Mutating a minibinder against a putative pre-16S rRNA nuclease

The target is a putative pre-16S rRNA nuclease from Acidobacteriota, possibly a single domain of it: MNEVPETSVYRRGNQPQTPPTGKRLLAFDLGTKRVGVAVSDELWITVRALPYLRRTNWKKLLRDIAELQRTYDAQTIVVGLPLRLDGSEGEAADDARRIARNLSLSLDLPVWMQDERLTSRAAEESLRASGLTNDAIKERVDGAAAALILRDFIDQRARE

Starting minibinder: LPPEERRNPNGYTPAELARRNLIAKILGDFVRLGIAYKYFAAAEPGSPEAKEKRGDLVETAIILRIRLNRLARM

The predicted pose of the binder on its target:
């Protein structure tokens, strides 16, 4: 049985098990060349896409995310978990977990994984391939994916 | 959750549960759209706050559109 560790959050043991209310959330959709970014309001009613980050190397990514964390005073980070359709983890999911763990250690903040199957990254890629215009729509689709990841994260916590 | 757990009393299939969950999310999106509009309308026209609230409103509408498109394909 390939029981994936039930790690849905990377955090130090003395940090809260649930995201603290009254603080914004930041979410990231880790693409190969672009990282989609979204932020919530402090009441978690709305989410908003932010400009994507260019994905080059770990040091640059960490610096960019740290700047966003300081700007928005976010106390919780959400990272999309790109599972295969059958729910198994592949190379993309392993990479996302590695980045999430390193972010949690480096920023000393909880970092949550959000299952992306419900956001349907494959469907979004299919929509792009079906004749959508390139650059402007691609930018908005990347931001929309991150915003949808964050929206779904918030929705799941509200039902719990 | 395994399908056999969901087929117990009131037995929704996984597909039916997915549709019901999506509908619940869409209903929430309509509520949030109204709230986002209220915040935008209350902000001073032309202000940085109004620009931010417009962005929140537009993003809510985009999420709703994406989810409605998903429902239509089910």
């Amino acid at each position: 049985m390939n029981e994936v560790p039930e790690t849905s959050v990377y955090r130090r043991g003395n940090q809260p098990q649930t995201p603290p209310t009254g603080k914004r959330l930041l979410a990231f959709d880790l693409g190969t060349k672009r990282v989609g970014v979204a932020v919530s309001d402090e009441l978690w009613i709305t989410v908003r896409a932010l400009p994507y980050l260019r994905r080059t190397n770990w040091k640059k990514l960490l610096r960019d995310i740290a700047e966003l964390q300081r700007t928005y005073d976010a106390q919780t980070i959400v990272v999309g978990l790109p599972l295969r359709l059958d729910g198994s983890e592949g190379e993309a999911a392993d990479d996302a977990r590695r980045i999430a763990r390193n972010l949690s250690l480096s920023l000393d903040l909880p970092v949550w994984m959000q299952d992306e199957r419900l956001t349907s990254r494959a469907a979004e890629e299919s929509l792009r391939a079906s004749g959508l215009t390139n650059d402007a729509i691609k930018e908005r689709v990347d931001g929309a994916a991150a915003a949808l990841i964050l929206r779904d994260f918030i929705d799941q916590r509200a039902r719990e | 959750l395994p399908p056999e757990e969901r087929r117990n009393p009131n037995g929704y299939t996984p597909a039916e549960l997915a549709r019901r969950n999506l509908i619940a999310k869409i209903l929430g999106d309509f509520v949030r759209l109204g709230i986002a509009y209220k915040y935008f309308a209350a902000a001073e026209p032309g202000s940085p706050e109004a620009k931010e609230k417009r962005g929140d409103l537009v993003e809510t509408a985009i999420i709703l559109r994406i989810r409605l498109n998903r429902l239509a394909r089910m």

Every structure and binding outcome described here comes from computation, and none is an experimental measurement.

Variant 1. I63M, in the binder's second helix, is predicted to weaken binding sharply relative to the starting design. I63 rests against A147 and R151 on a target helix, whereas the methionine variant cannot be placed reliably on the target. A compact, branched side chain may fit here better than a longer, flexible one.

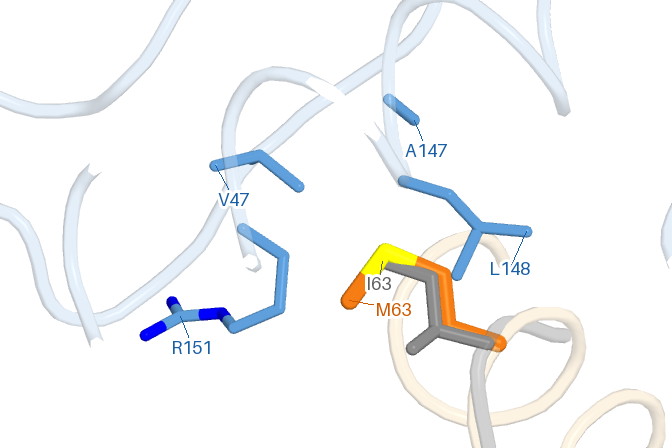
I63M beside target A147, L148 and R151, with the old side chain in gray, the new one in orange and target residues in blue. Only one of the repeated predictions is pictured each time, with dashes for its possible hydrogen bonds; the description keeps to bonds found in a majority of the models.

Variant 2. R32N and A36N, both in the binder's first helix, together give a much poorer predicted binder. R32 lies against target I45 and R151 and forms a salt bridge with D155, while A36 only grazes target T46. No dependable complex emerges after the change. Asparagine lacks arginine's reach and charge, a plausible cause, but the effects of the mutations cannot be separated.

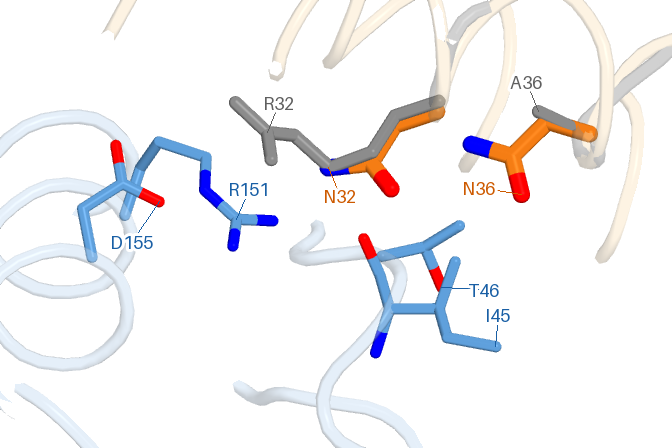
R32N and A36N, overlaid on the earlier design's pose, near target I45, T46, R151 and D155.

Variant 3. The calculation strongly disfavors R67E. In the second helix, binder R67 forms salt bridges with target D152 and D155, despite the like charge of nearby R151. Glutamate could in principle pair with R151, but it would also face the aspartates, and that repulsion may be why the binder's position becomes uncertain.

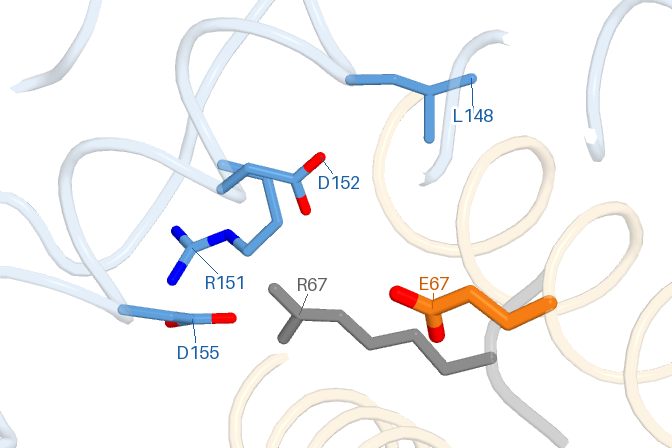
R67E with target R151, D152 and D155.

Variant 4. Y39F leaves predicted binding essentially unchanged. Y39, in the binder's first helix, only brushes target loop residues L43 and I45. Phenylalanine makes no consistent contact, although binder I66 now meets target S126. The tyrosine hydroxyl appears to contribute little, and the starting design remains the running best.

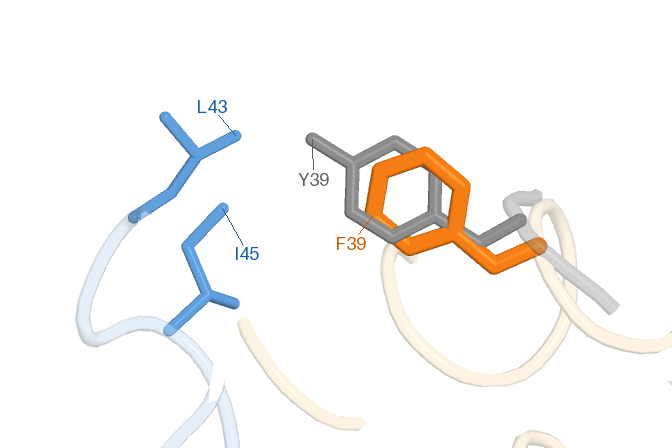
Y39F next to target L43 and I45.

Variant 5. R67Q is a far poorer predicted binder. Glutamine is polar but neutral, so it cannot replace the binder arginine's salt bridges to target D152 and D155, and the model settles on no reliable arrangement. Taken with R67E, this suggests that avoiding repulsion is not enough: the positive charge itself seems to matter.

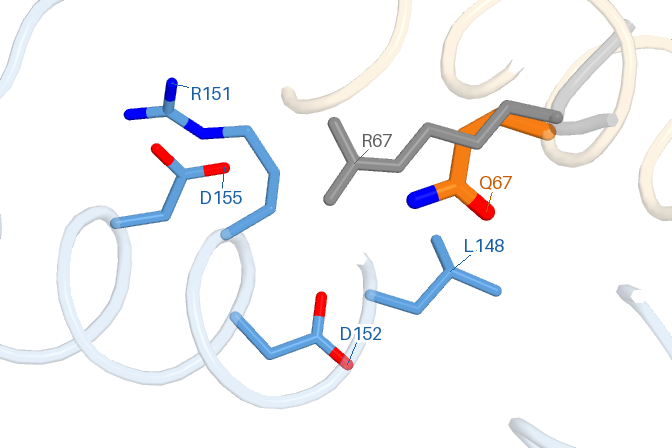
R67Q with target R151, D152 and D155.

Variant 6. G55A and D56N, neighbors in the second helix, are together predicted to strengthen binding. Binder G55 has no lasting contact, while A55 lightly touches target R48. N56 keeps the aspartate's packing against target T46, giving up a salt bridge to R48 and gaining a hydrogen bond to T46. Binder E52 also picks up a salt bridge with target R24. Alanine may steady the helix as well, but neither mutation can be credited alone. Both carry forward in the new running best.

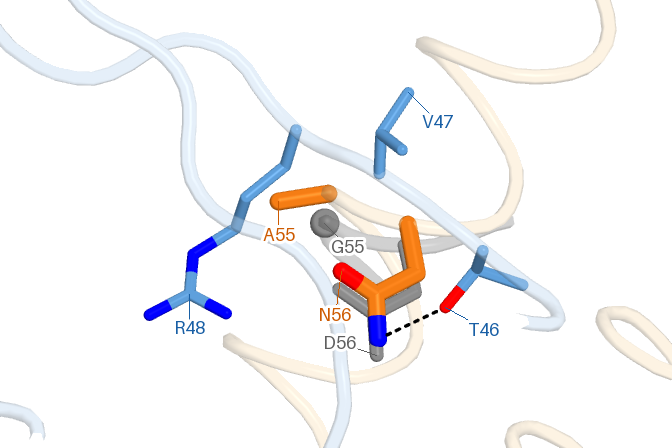
G55A and D56N alongside target T46, V47 and R48.

Variant 7. Combining E59P with I62V in the second helix is heavily disfavored by the calculation. Binder E59 sits against target V47, R48 and A147 and hydrogen-bonds to the backbone of A49, while I62 makes only glancing contact with target A144. The variant has no trustworthy docked structure. Proline tends to disrupt helices, making it the likelier cause, though the smaller valine may contribute.

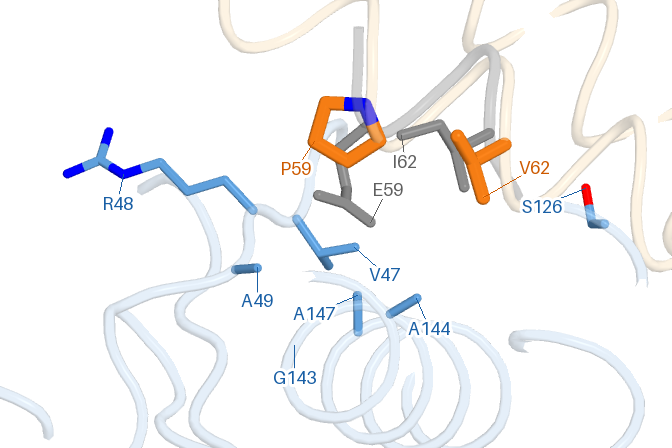
E59P and I62V near target V47, R48, A49, A144 and A147.

Variant 8. With E52Y, binding is predicted to weaken greatly. E52, in the binder's second helix, forms salt bridges with target R24 and R48. Tyrosine still lies against R48 but offers no complementary charge. Binder N56 also loses its hydrogen bond to target T46, and E59 loses its contacts with target V47 and the A49 backbone, suggesting that the disturbance spreads along the helix.

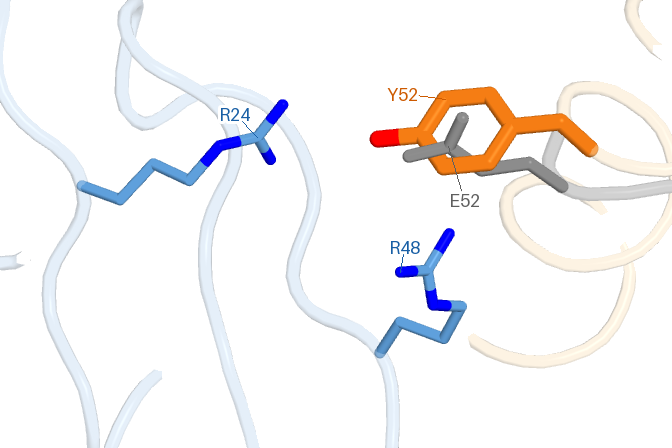
E52Y with target R24 and R48.

Variant 9. E52Q likewise makes a much poorer predicted binder. Glutamine preserves glutamate's approximate shape and its packing on target R48, but the salt bridges to R24 and R48 disappear. A new contact between binder K25 and target D155 does not compensate. Since both a bulky and a similarly sized neutral replacement fare badly, the negative charge is probably what counts.

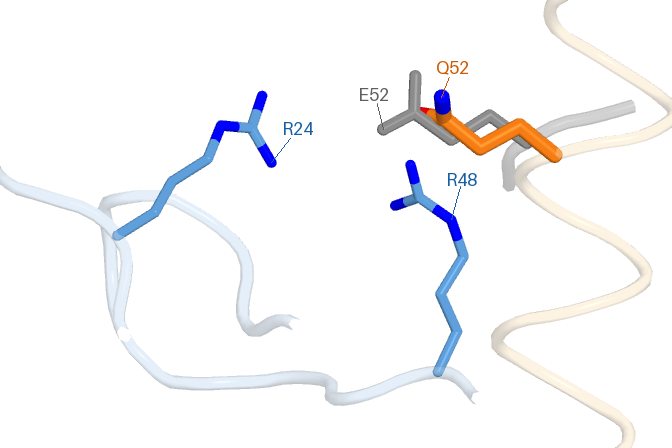
E52Q with target R24 and R48.

Variant 10. Y39R is strongly favored by the calculation. Where the binder's tyrosine only skims target L43 and I45, arginine packs against I45 and forms a salt bridge with D41 in the same loop. Its long hydrocarbon stem and charged tip appear to suit this mixed hydrophobic and acidic surface in a way neither aromatic residue does. R39 joins A55 and N56 in the running best.

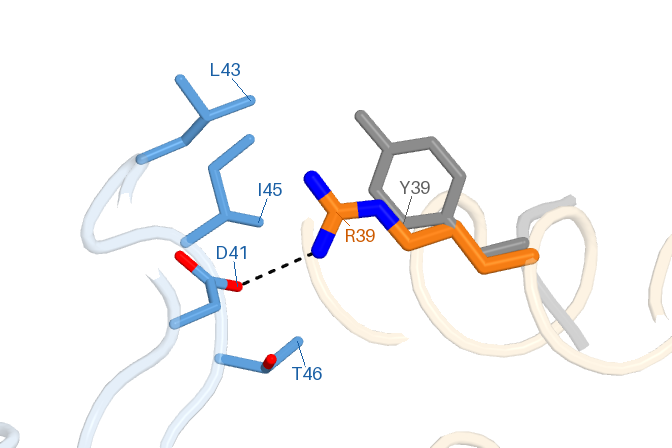
Y39R beside target D41, L43 and I45.

Variant 11. D29V, in the first helix, is predicted to weaken binding severely. Binder D29 has only a marginal contact with target R151, yet the valine variant yields no convincing complex. That contact does not explain so large an effect. Aspartate might offset nearby positive charge, or valine might suit the helix poorly.

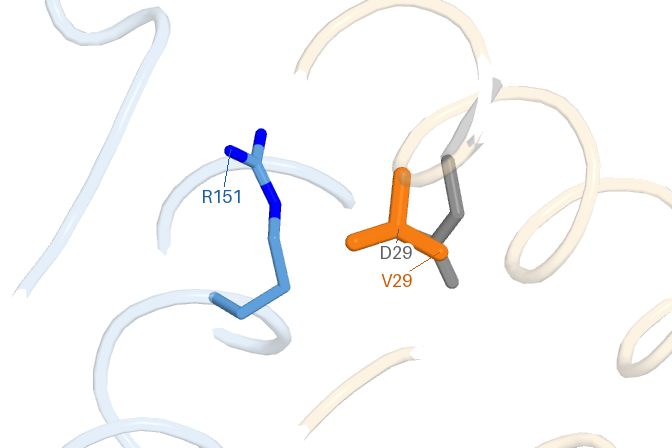
D29V, overlaid on the earlier design's pose, near target R151.

Variant 12. The pairing of I35M with E52Q is a far poorer predicted binder than the running best. I35, in the binder's first helix, rests on target I45, while E52 pairs with target R24 and R48. With both replaced, the binding arrangement is unresolved. E52Q was already strongly disfavored alone, so this variant says little about I35M.

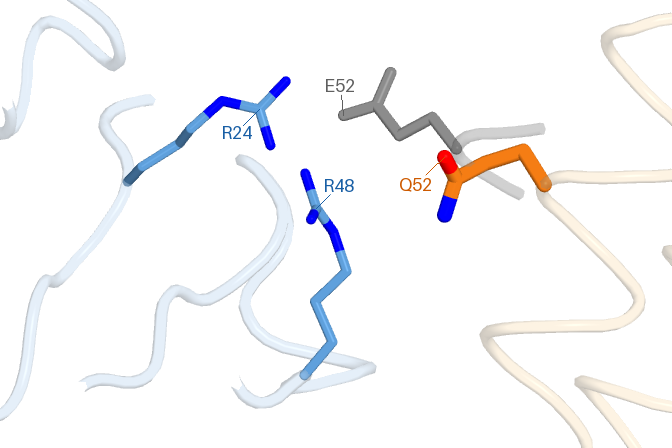
The E52Q mutation of this variant, with target R24 and R48.

Variant 13. For E59L, the calculation predicts much weaker binding. Leucine packs against target R48, A49, A144 and A147, but lacks glutamate's contact with V47 and its hydrogen bond to the A49 backbone. Elsewhere, binder N21, I62 and R65 gain contacts with target R159, L127 and S126, respectively. Meanwhile binder R32 and I35 come off target I45, and R39 loses its salt bridge to D41. The branched leucine may shift the binder, pulling its first helix away from that loop.

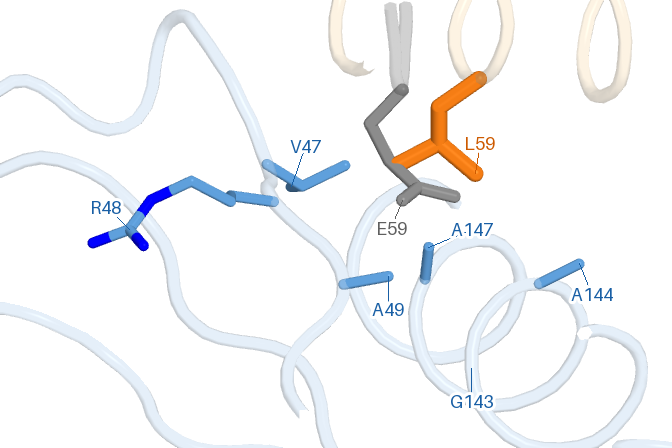
E59L among target V47, R48, A49, A144 and A147.

Variant 14. I35M on its own is strongly disfavored by the calculation. The binder's methionine still lies against target I45, as isoleucine does, so the contacts offer no clear explanation. Isoleucine's more rigid, branched shape may simply match this hydrophobic spot better.

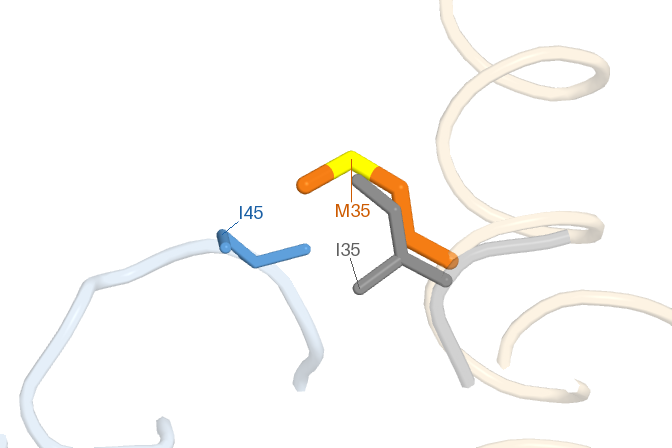
I35M against target I45.

Variant 15. E59M is a better predicted binder. Methionine gives up the hydrogen bond to the target's A49 backbone, but retains glutamate's packing against V47, R48 and A147 and adds A144. This largely nonpolar site, between a target strand and helix, seems to welcome a hydrophobic side chain of the right shape: unbranched methionine reaches V47, whereas leucine does not. M59 is carried forward in the running best.

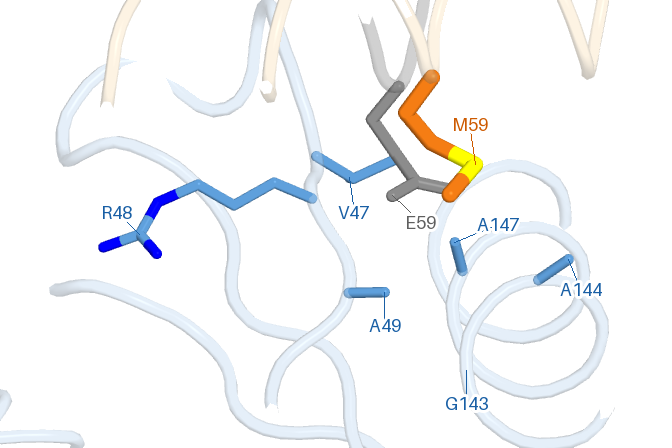
E59M among target V47, R48, A49, A144 and A147.

Variant 16. R32W is predicted to weaken binding drastically. Tryptophan might cover the surface of target I45 and R151 that the binder's arginine occupies, but it cannot form the salt bridge with D155, and the binder no longer docks with any certainty. As with the variant containing R32N, losing a long, positively charged side chain is a likely cause; the ring's bulk may add to it.

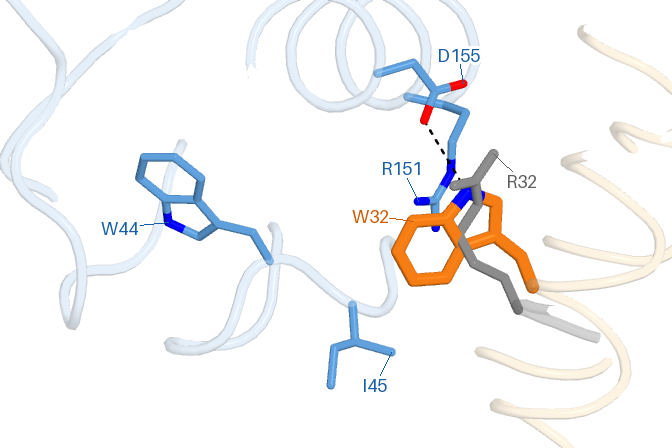
R32W near target I45, R151 and D155.

Variant 17. T60R, in the second helix, gives a much poorer predicted binder. Binder T60 makes just a faint contact with target T46, and the arginine variant has no well-defined placement. Losing so light a contact hardly explains the result. Arginine may be too large for the space, or may be repelled by target R151.

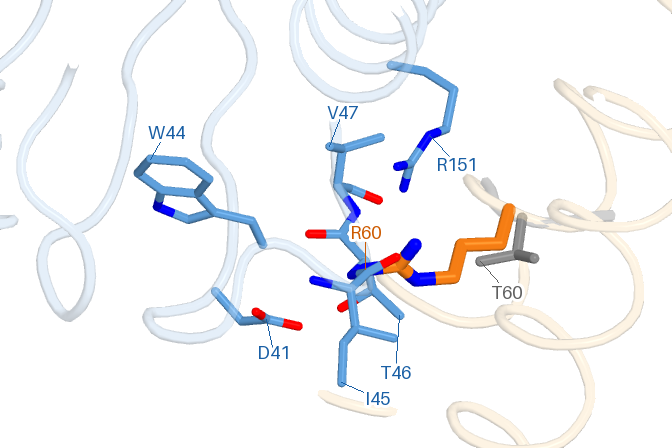
T60R, overlaid on the earlier design's pose, near target I45, T46, V47 and R151.

The best design overall is variant 15, which carries Y39R, G55A, D56N and E59M. Its interface is modelled with confidence, and it is a far better predicted binder than the starting design.

Final minibinder: LPPEERRNPNGYTPAELARRNLIAKILGDFVRLGIAYKRFAAAEPGSPEAKEKRANLVMTAIILRIRLNRLARM

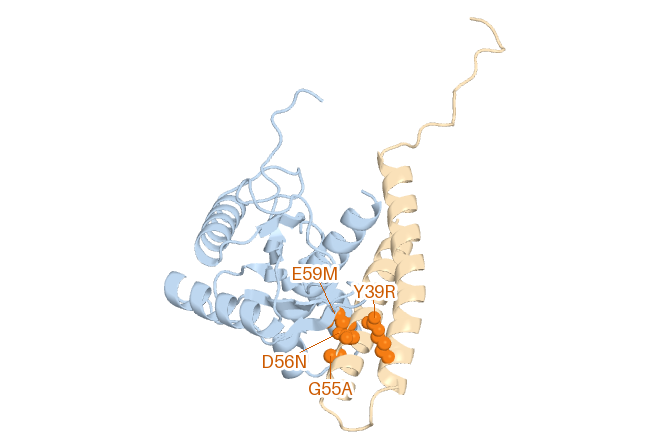
The final complex, with the target in pale blue, the binder in pale orange and side chains that differ from the start as orange spheres.

For this target, the predictions favor a binder that surrounds closely fitted hydrophobic contacts with complementary charges. They favor arginine at binder position 39 for target D41, at 32 for D155, and at 67 for D152 and D155, along with glutamate at 52 for target R24 and R48. The final model also pairs binder K25 with target D152 and R73 with E125, though neither position is varied here.

Among the hydrophobic contacts, the calculation prefers isoleucine at binder position 35 against target I45, isoleucine at 63 against L148 and R151, and methionine at 59 against V47, R48, A144 and A147. Binder I66, also unvaried, covers target A122, A123, S126 and L148. Binder A55 and N56 are favored as a pair, with alanine on target R48 and asparagine hydrogen-bonded to T46.

The predictions argue against removing the charges at binder positions 32, 52 and 67, and against treating hydrophobic residues as interchangeable: methionine is favored at 59 but disfavored at 35 and 63, while leucine is disfavored at 59. Proline in the second helix is suspect, although it appears only alongside another mutation. Even lightly engaged positions call for care, since the calculation clearly prefers to keep binder D29 over valine and T60 over arginine.